# A nanobody against Xylella fastidiosa single-stranded DNA-binding protein

Target, single-stranded DNA-binding protein from Xylella fastidiosa: MSIVRVKDTVLIERSVNTKMGPQVFREQRASVVMGGAYETVFNLKLGTDPLYFTGDYLIHPDSYGTDDYGNLVLRRIKLISLSSALKEFASKESVSLVSSKVA

Starting nanobody, numbered sequentially along the chain: QLQLQESGPGLVKPSETLSLTCTVSGGSILKYYDLSGWIRQPPGKGLEWIGHILYDGRTKYNPSLENRVTISVDTSKNQFSLKLSSVTAADTAVYYCARVSFSPNSDDYSEYRGQGTLVTVSS

Predicted starting complex, target first:
């Protein structure tokens, strides 16, 4: 399961120089939980979005799109908290789960 | 392919406002960190950055010009514009519109620039 983990709320502002002047990226440190014990750290581009609170997230469906040929492509990554994702899935599923704890 | 075309008057009287529009064509507006803006080249001088506007409306201007410059974007028309107020002969230059399109998840970018339009400030 690919989880995105946010461990702090520090805004990173990073400048890239162009002939059109500097572009300043608003970023937040995050990591993808890899298999085993590894996490890979990356800087999440925020655009105009507020910082994410600390916690665990999934990649929000709005991060995905298709190109003109129907290929799946990744747009700017957005996150949805695990709790919000679970609520959304639960509200869309009308499945009653039966517990098998009977001895 | 993305293309840019400047439009507007080539002659502006001193003290008036220079107004140019850049029409962007030939591509999808899928870049979330695009910046659009203007550079100019006065006769016999190097290129001078004027300013840019981001897709979200934030602006940054060359400090030497910032009290006279407004850049705006109309995403519905795929256009952005320059207004430079209180012009003098020193504002005579070839004006270029330009766009920088960043990848959504990296620092890679493409630059696009128009052919340029000469604007002369003269009585």
């Amino acid at each position: 399961m690919s989880i995105v983990r946010v461990k702090d709320t520090v805004l990173i502002e990073r400048s890239v120089n162009t002939k059109m002047g500097p572009q300043v990226f608003r970023e937040q440190r995050a990591s993808v939980v890899m298999g085993g014990a590894y996490e890979t750290v990356f800087n999440l581009k925020l655009g105009t979005d507020p910082l994410y609170f600390t916690g665990d997230y999934l990649i929000h469906p709005d991060s995905y799109g298709t190109d003109d040929y129907g290929n799946l492509v990744l747009r700017r990554i957005k996150l949805i908290s695990l709790s919000s994702a679970l609520k959304e899935f639960a509200s869309k599923e009308s499945v009653s789960l039966v517990s098998s704890k009977v001895a | 392919q993305l293309q840019l075309q400047e439009s507007g008057p080539g002659l502006v009287k001193p003290s008036e406002t220079l107004s140019l529009t850049c029409t962007v064509s030939g591509g999808s507006i899928l870049k979330y960190y695009d910046l659009s803006g203007w550079i100019r080249q006065p006769p016999g001088k190097g290129l001078e950055w004027i300013g840019h506007i981001l897709y979200d409306g934030r602006t940054k201007y060359n400090p030497s010009l910032e009290n006279r410059v407004t850049i705006s974007v109309d995403t519905s028309k795929n256009q952005f514009s320059l207004k430079l107020s209180s012009v003098t002969a020193a504002d005579t230059a070839v004006y270029y519109c330009a766009r920088v399109s960043f990848s959504p998840n990296s620092d890679d970018y493409s630059e696009y620039r128009g052919q340029g339009t000469l604007v002369t400030v003269s009585s």

All structures and binding effects described here are predicted by computer, not measured in a laboratory.

## CDR3 and the base of CDR1

Problem: What does L54S+K60Y+N105F+E111M do to the starting nanobody?

Solution: Predicted binding is much stronger, and this variant becomes the working design. In CDR3, Phe105 trades hydrogen bonds to the target backbone for packing against target Leu74 and Ile77, while Met111 settles against target Lys19 and Met20. In CDR2, Tyr60 keeps the contact with target Pro22, adds Gln23 and hydrogen-bonds to the Val24 backbone; Ser54 stays peripheral. Covering more nonpolar surface probably helps, though no swap can take sole credit.

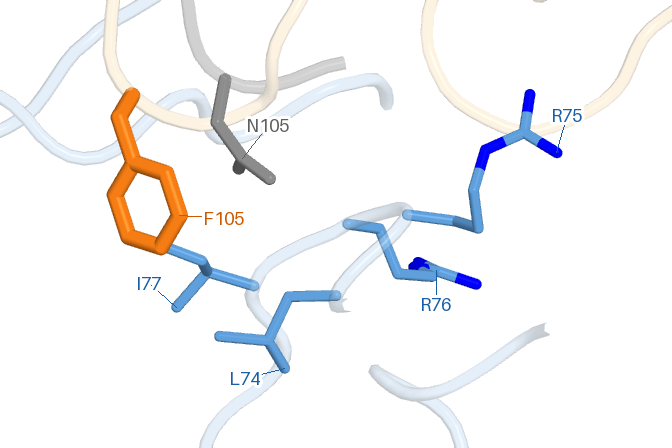
N105F beside target Leu74, Arg75, Arg76 and Ile77, with the old side chain gray, the new one orange and target residues blue. Here and below, any dashes link polar atoms that lie close in one sampled model; the text goes by what most predictions agree on, which may be fewer bonds.

Problem: How does the working design respond to L35Y+G37L+S101D+F102V?

Solution: Predicted binding is much weaker, and the nanobody docks differently. Binder Phe102 lies against target Val16, Thr18 and Phe25, whereas Val102 meets target Met1 and Ile3. In CDR1, Tyr35 and Leu37 land on target Leu82, and in CDR3, Asp101 finds no lasting partner. Losing the aromatic ring or crowding CDR1 may undo the original fit.

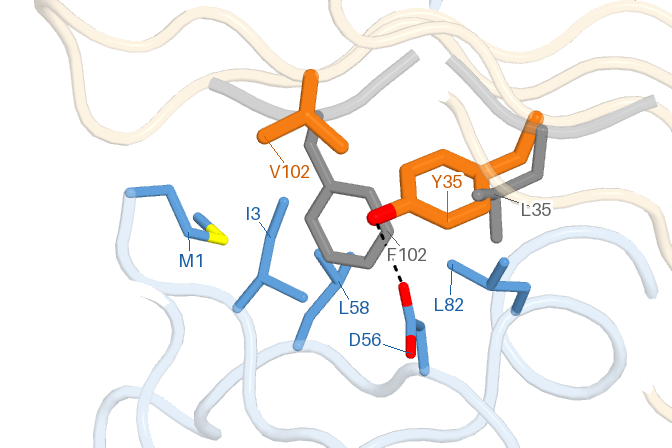
F102V+L35Y near target Met1, Ile3, Asp56 and Leu82, with the old binder laid onto the new pose.

Problem: What happens with G37L+F105Y?

Solution: The pair is predicted to diminish binding sharply. No reliable complex emerges, so new contacts cannot be read. Binder Gly37 lies close to target Met20, perhaps leaving no room for leucine, and Tyr105 would bring a hydroxyl to the target's nonpolar Leu74 and Ile77. Either could be responsible.

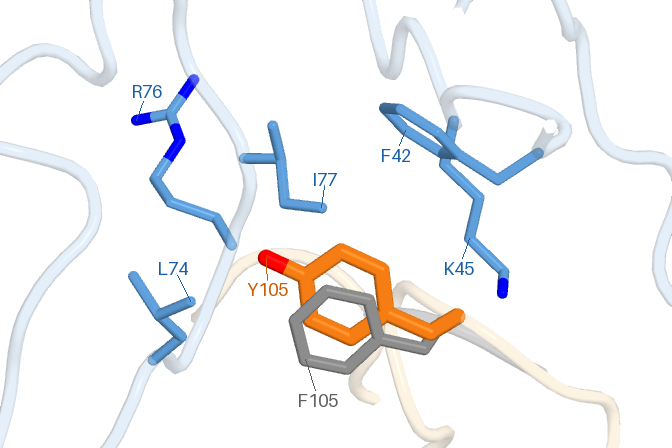
F105Y near target Phe42, Leu74 and Ile77, with the variant laid onto the earlier design's pose.

Problem: How does S106I+M111D, within CDR3, fare?

Solution: Predicted binding is reduced. Binder Ile106 loses the backbone hydrogen bond that serine makes to target Lys45. Binder Asp111 still touches target Lys19, but forms no salt bridge and gives up Met20. Methionine may suit this spot because it can pack against both neighbours.

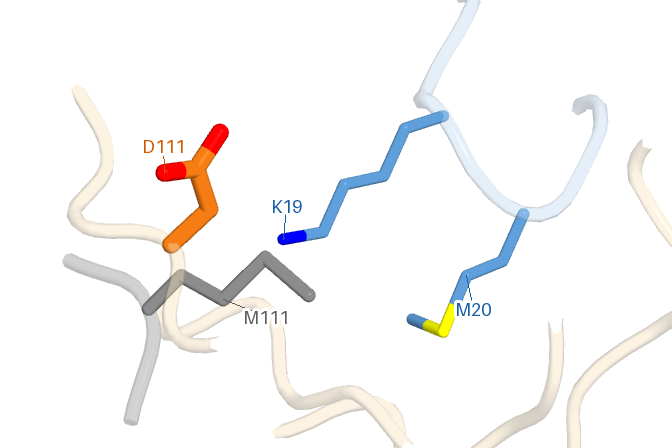
M111D beside target Lys19 and Met20.

## Around target Met20 and Gln23

Problem: What follows from L35A+S36F+H52L+D107E?

Solution: Predicted binding is far weaker, with no dependable placement of the nanobody. In the working design, CDR2 His52 hydrogen-bonds to target Gln23 and the Met20 backbone, which a leucine side chain cannot do. The swaps also shorten binder Leu35, which rests on target Gln23, and lengthen binder Asp107, which pairs with target Arg14. Their effects cannot be separated.

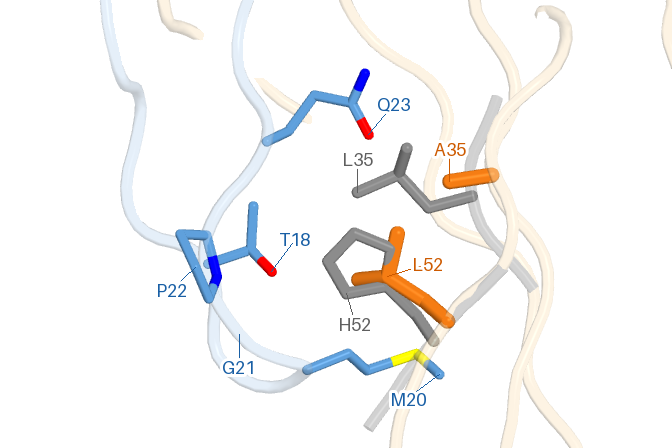
H52L+L35A near target Met20, Gly21, Pro22 and Gln23.

Problem: What is the effect of S36W+D56S?

Solution: Predicted binding is improved, and both swaps join the working design. Their own contacts do not explain the gain: before and after, CDR1 position 36 only grazes target Met20, and CDR2 position 56 only grazes target Thr48. Elsewhere, binder Arg99 gains a salt bridge to target Asp68, despite nearing the like charge of target Arg75, and binder Ser101 hydrogen-bonds to that arginine. The benefit may be indirect, through loop positioning.

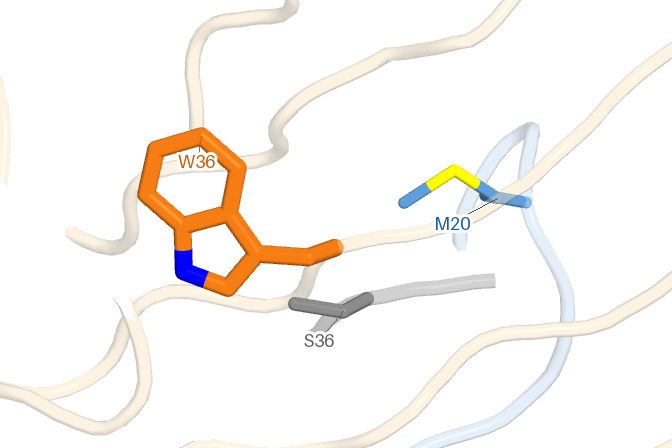
S36W beside target Met20.

Problem: Where does Y33F+L35F+Y60K+P104A lead?

Solution: This variant is predicted to diminish binding. Binder Phe33 loses tyrosine's hydrogen bonds to the target backbone at Lys45 and Ile77, and binder Lys60 loses the bond to target Val24. In CDR3, Pro104 spans target Leu74 through Ile77, whereas alanine reaches only Leu74. Added packing between binder Phe35 and target Phe25 apparently does not compensate.

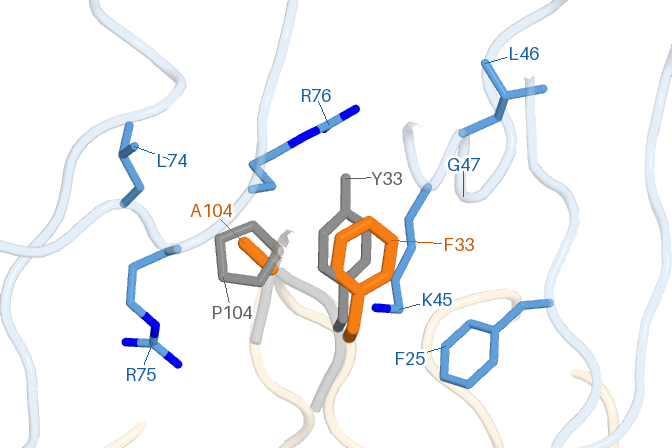
Y33F+P104A near target Phe25, Lys45, Leu74 and Arg76.

Problem: What does D34Y+S56Y+S101Y+Y109E change?

Solution: Predicted binding is greatly reduced. Binder Tyr34 hydrogen-bonds to target Arg75 but cannot keep aspartate's salt bridge, and binder Tyr101 loses serine's bond to the same arginine. Binder Tyr56 gains a bond to target Gln23, and binder Glu109 retains the one to the target's Lys19 backbone. Disturbed pairing around target Arg75 is thus a plausible cause.

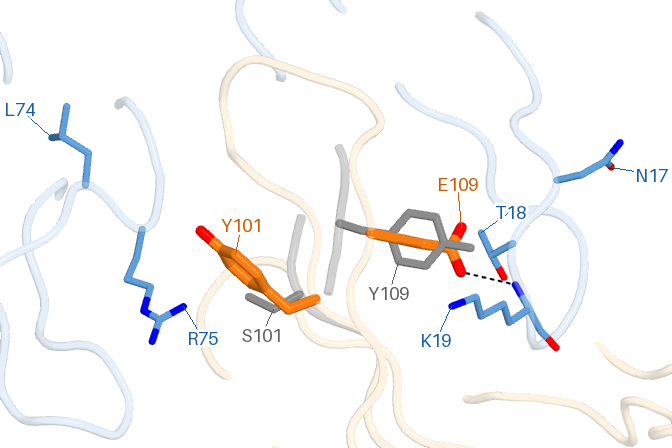
Y109E+S101Y near target Thr18, Lys19, Leu74 and Arg75.

Problem: How does H52M+S54N+R99S+Y109D compare with the working design?

Solution: Its predicted binding is much weaker, and no trustworthy complex forms. Although binder position 54 is peripheral, the other swaps remove well-connected side chains: His52 at target Met20 and Gln23, Arg99 at target Asp68, and Tyr109 at target Thr18 and Lys19. Changing these supports together may leave too little to orient the nanobody.

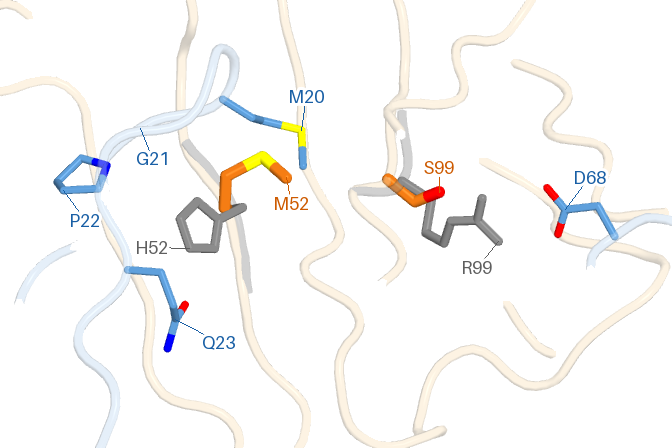
H52M+R99S near target Met20, Gln23 and Asp68, with the variant laid onto the earlier design's pose.

Problem: What comes of L35I+S54N+G57R+S103H?

Solution: Predicted binding is essentially unchanged, so the working design stays. Target Gln23 gains hydrogen bonds from binder Asn54 and Tyr55 but loses the one from binder His52. Binder Ile35 adds packing against target Met20, while binder Tyr60 loses its packing. Binder His103 keeps a bond to target Lys45 through its backbone, and binder Arg57 stays clear of the target. Gains and losses seem to cancel.

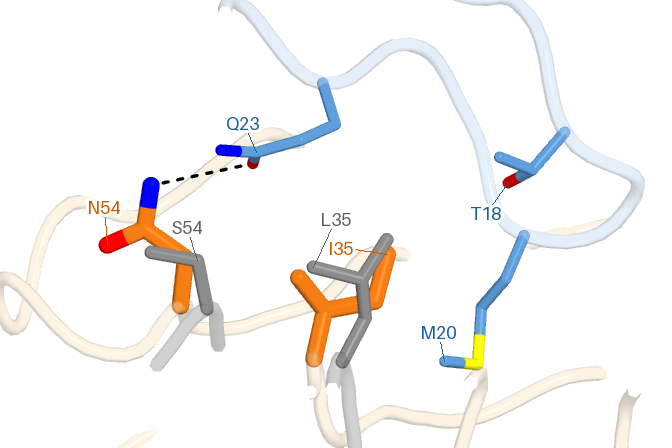
L35I+S54N near target Thr18, Met20 and Gln23.

## CDR1 and target Lys45, Arg75 and Arg76

Problem: What does Y33K+S56N do?

Solution: It is predicted to diminish binding greatly. Binder Tyr33 lies against target Lys45 and Arg76, but lysine holds no lasting contact there, plausibly because like charges repel. The salt bridge from binder Asp34 to target Arg75 also disappears. Binder position 56 remains marginal, making Y33K the likelier cause.

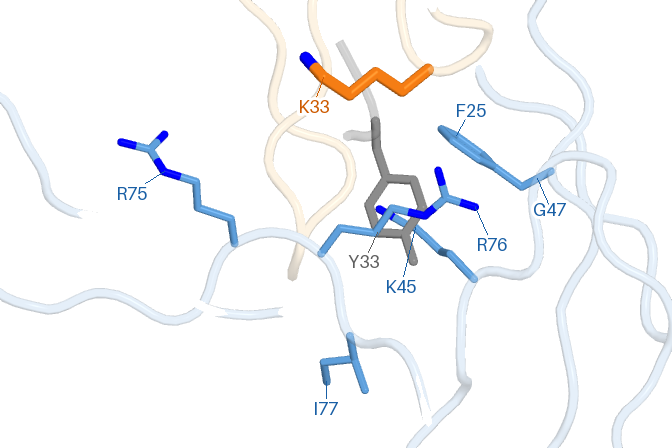
Y33K near target Lys45, Arg75, Arg76 and Ile77.

Problem: How does Y32D+W36F turn out?

Solution: Predicted binding is far weaker. Binder Asp32 forms a salt bridge with target Arg76, but tyrosine's packing against target Arg75 and Arg76 is gone, as is the salt bridge from binder Asp34. Binder Phe36, like tryptophan, only brushes target Met20. An aromatic face against these arginines may be worth more than a new opposite charge.

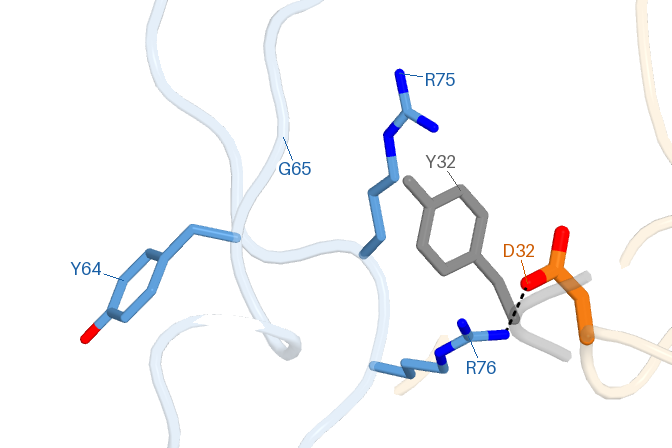
Y32D near target Tyr64, Gly65, Arg75 and Arg76.

Problem: What results from Y33F+G37A+S56A+A98S?

Solution: Predicted binding is sharply reduced. Binder Phe33 again trades tyrosine's hydrogen bonds for wider packing, while binder Ala56 and Ser98 make little contact. Binder Ala37 now presses against target Met20, and nearby, framework Trp49 loses target Pro22 and CDR2 His52 loses its bond to target Gln23. As with G37L, filling the space beside binder Gly37 may disturb the fit.

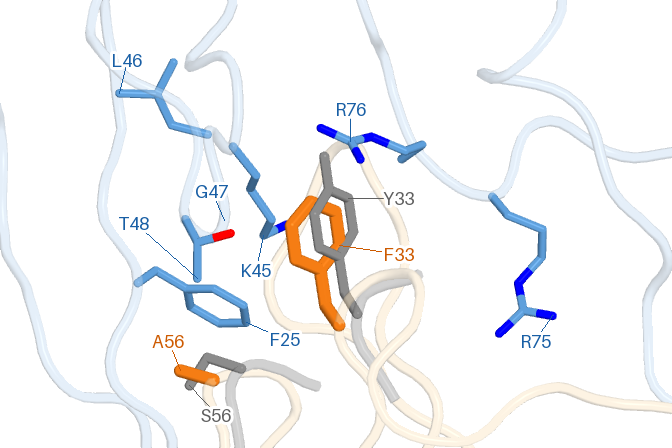
Y33F+S56A near target Phe25, Lys45, Thr48 and Arg76.

## Along the target's Val16 to Phe25 stretch

Problem: What happens when CDR3 carries V100S+Y109W?

Solution: Predicted binding is weaker. Small, polar Ser100 gives up valine's packing against target Met20. Binder Trp109 rests on target Lys19 but loses tyrosine's hydrogen bond to that residue's backbone and its contact with target Thr18. Either swap could loosen the hold on this loop.

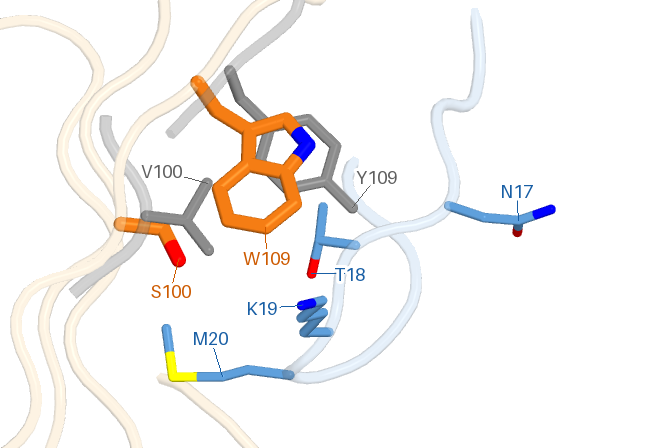
Y109W+V100S near target Thr18, Lys19 and Met20.

Problem: What difference does Y33F+Y60S make?

Solution: Predicted binding is about unchanged, and the swaps are not kept. Binder Phe33 loses the bonds to the target backbone but adds packing against target Phe25 and Gly47. Binder Ser60 loses the bond to target Val24 and scarcely reaches target Pro22. Neither tyrosine appears indispensable, so the earlier losses with Y33F probably depend on the accompanying swaps.

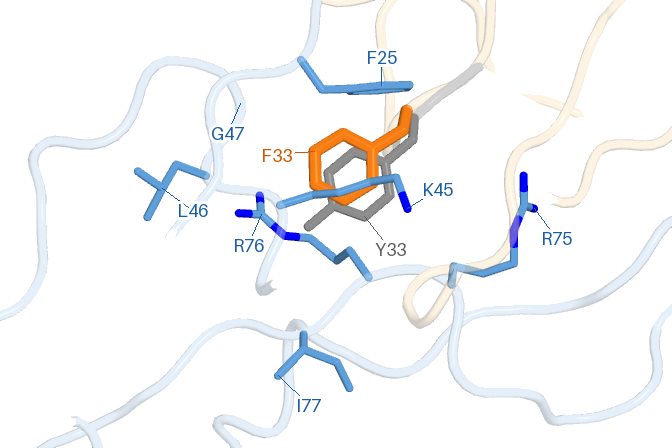
Y33F near target Phe25, Lys45, Gly47 and Ile77.

Problem: How does W36I+Y109H affect the working design?

Solution: Predicted binding is reduced. Binder His109 keeps contact with target Thr18 but not the bond to the Lys19 backbone. Binder Ile36 hardly meets the target, yet binder Ser101 loses the bond to target Arg75 that arrived with S36W+D56S. Both a shorter reach at position 109 and an indirect effect from position 36 are plausible.

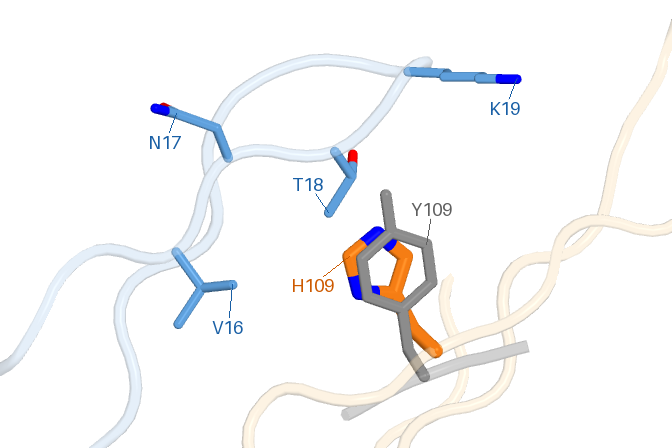
Y109H near target Val16, Asn17, Thr18 and Lys19.

## The whole interface

The best design overall combines L54S+K60Y+N105F+E111M with S36W+D56S. Its predicted binding is much stronger than that of the starting nanobody, and its interface is modelled with confidence.

Final sequence: QLQLQESGPGLVKPSETLSLTCTVSGGSILKYYDLWGWIRQPPGKGLEWIGHISYSGRTYYNPSLENRVTISVDTSKNQFSLKLSSVTAADTAVYYCARVSFSPFSDDYSMYRGQGTLVTVSS

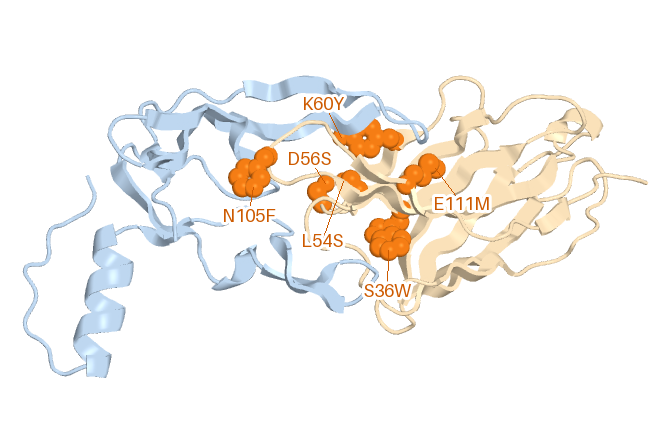
The final complex, with the target pale blue, the binder pale orange and side chains that differ from the start as orange spheres.

The predictions favor a CDR3 with hydrophobic side chains in the right places: Val100 on target Met20, Phe102 across target Val16, Thr18 and Phe25, and Pro104 and Phe105 over target Leu74 and Ile77. Around the target's Thr18 to Gln23 stretch, they favor packing from binder Trp49 and Met111, with hydrogen bonds from binder His52 and Tyr109.

At target Lys45, Arg75 and Arg76, they favor aromatic rings at binder positions 32 and 33, with acidic Asp34 and small, polar Ser101 engaging target Arg75. Binder Arg99 and Asp107 supply opposite charges for target Asp68 and Arg14. Binder Trp36 with Ser56 may help indirectly, while binder positions 54, 57, 60 and 103 appear to allow some variation.

Because the swaps come in groups, rules for single positions remain inferences. The predictions favor leaving binder Gly37 small, and avoiding a positive charge at position 33, an acid at 32 or 111, replacement of His52 or Tyr109, and any change that breaks the salt bridge to target Arg75.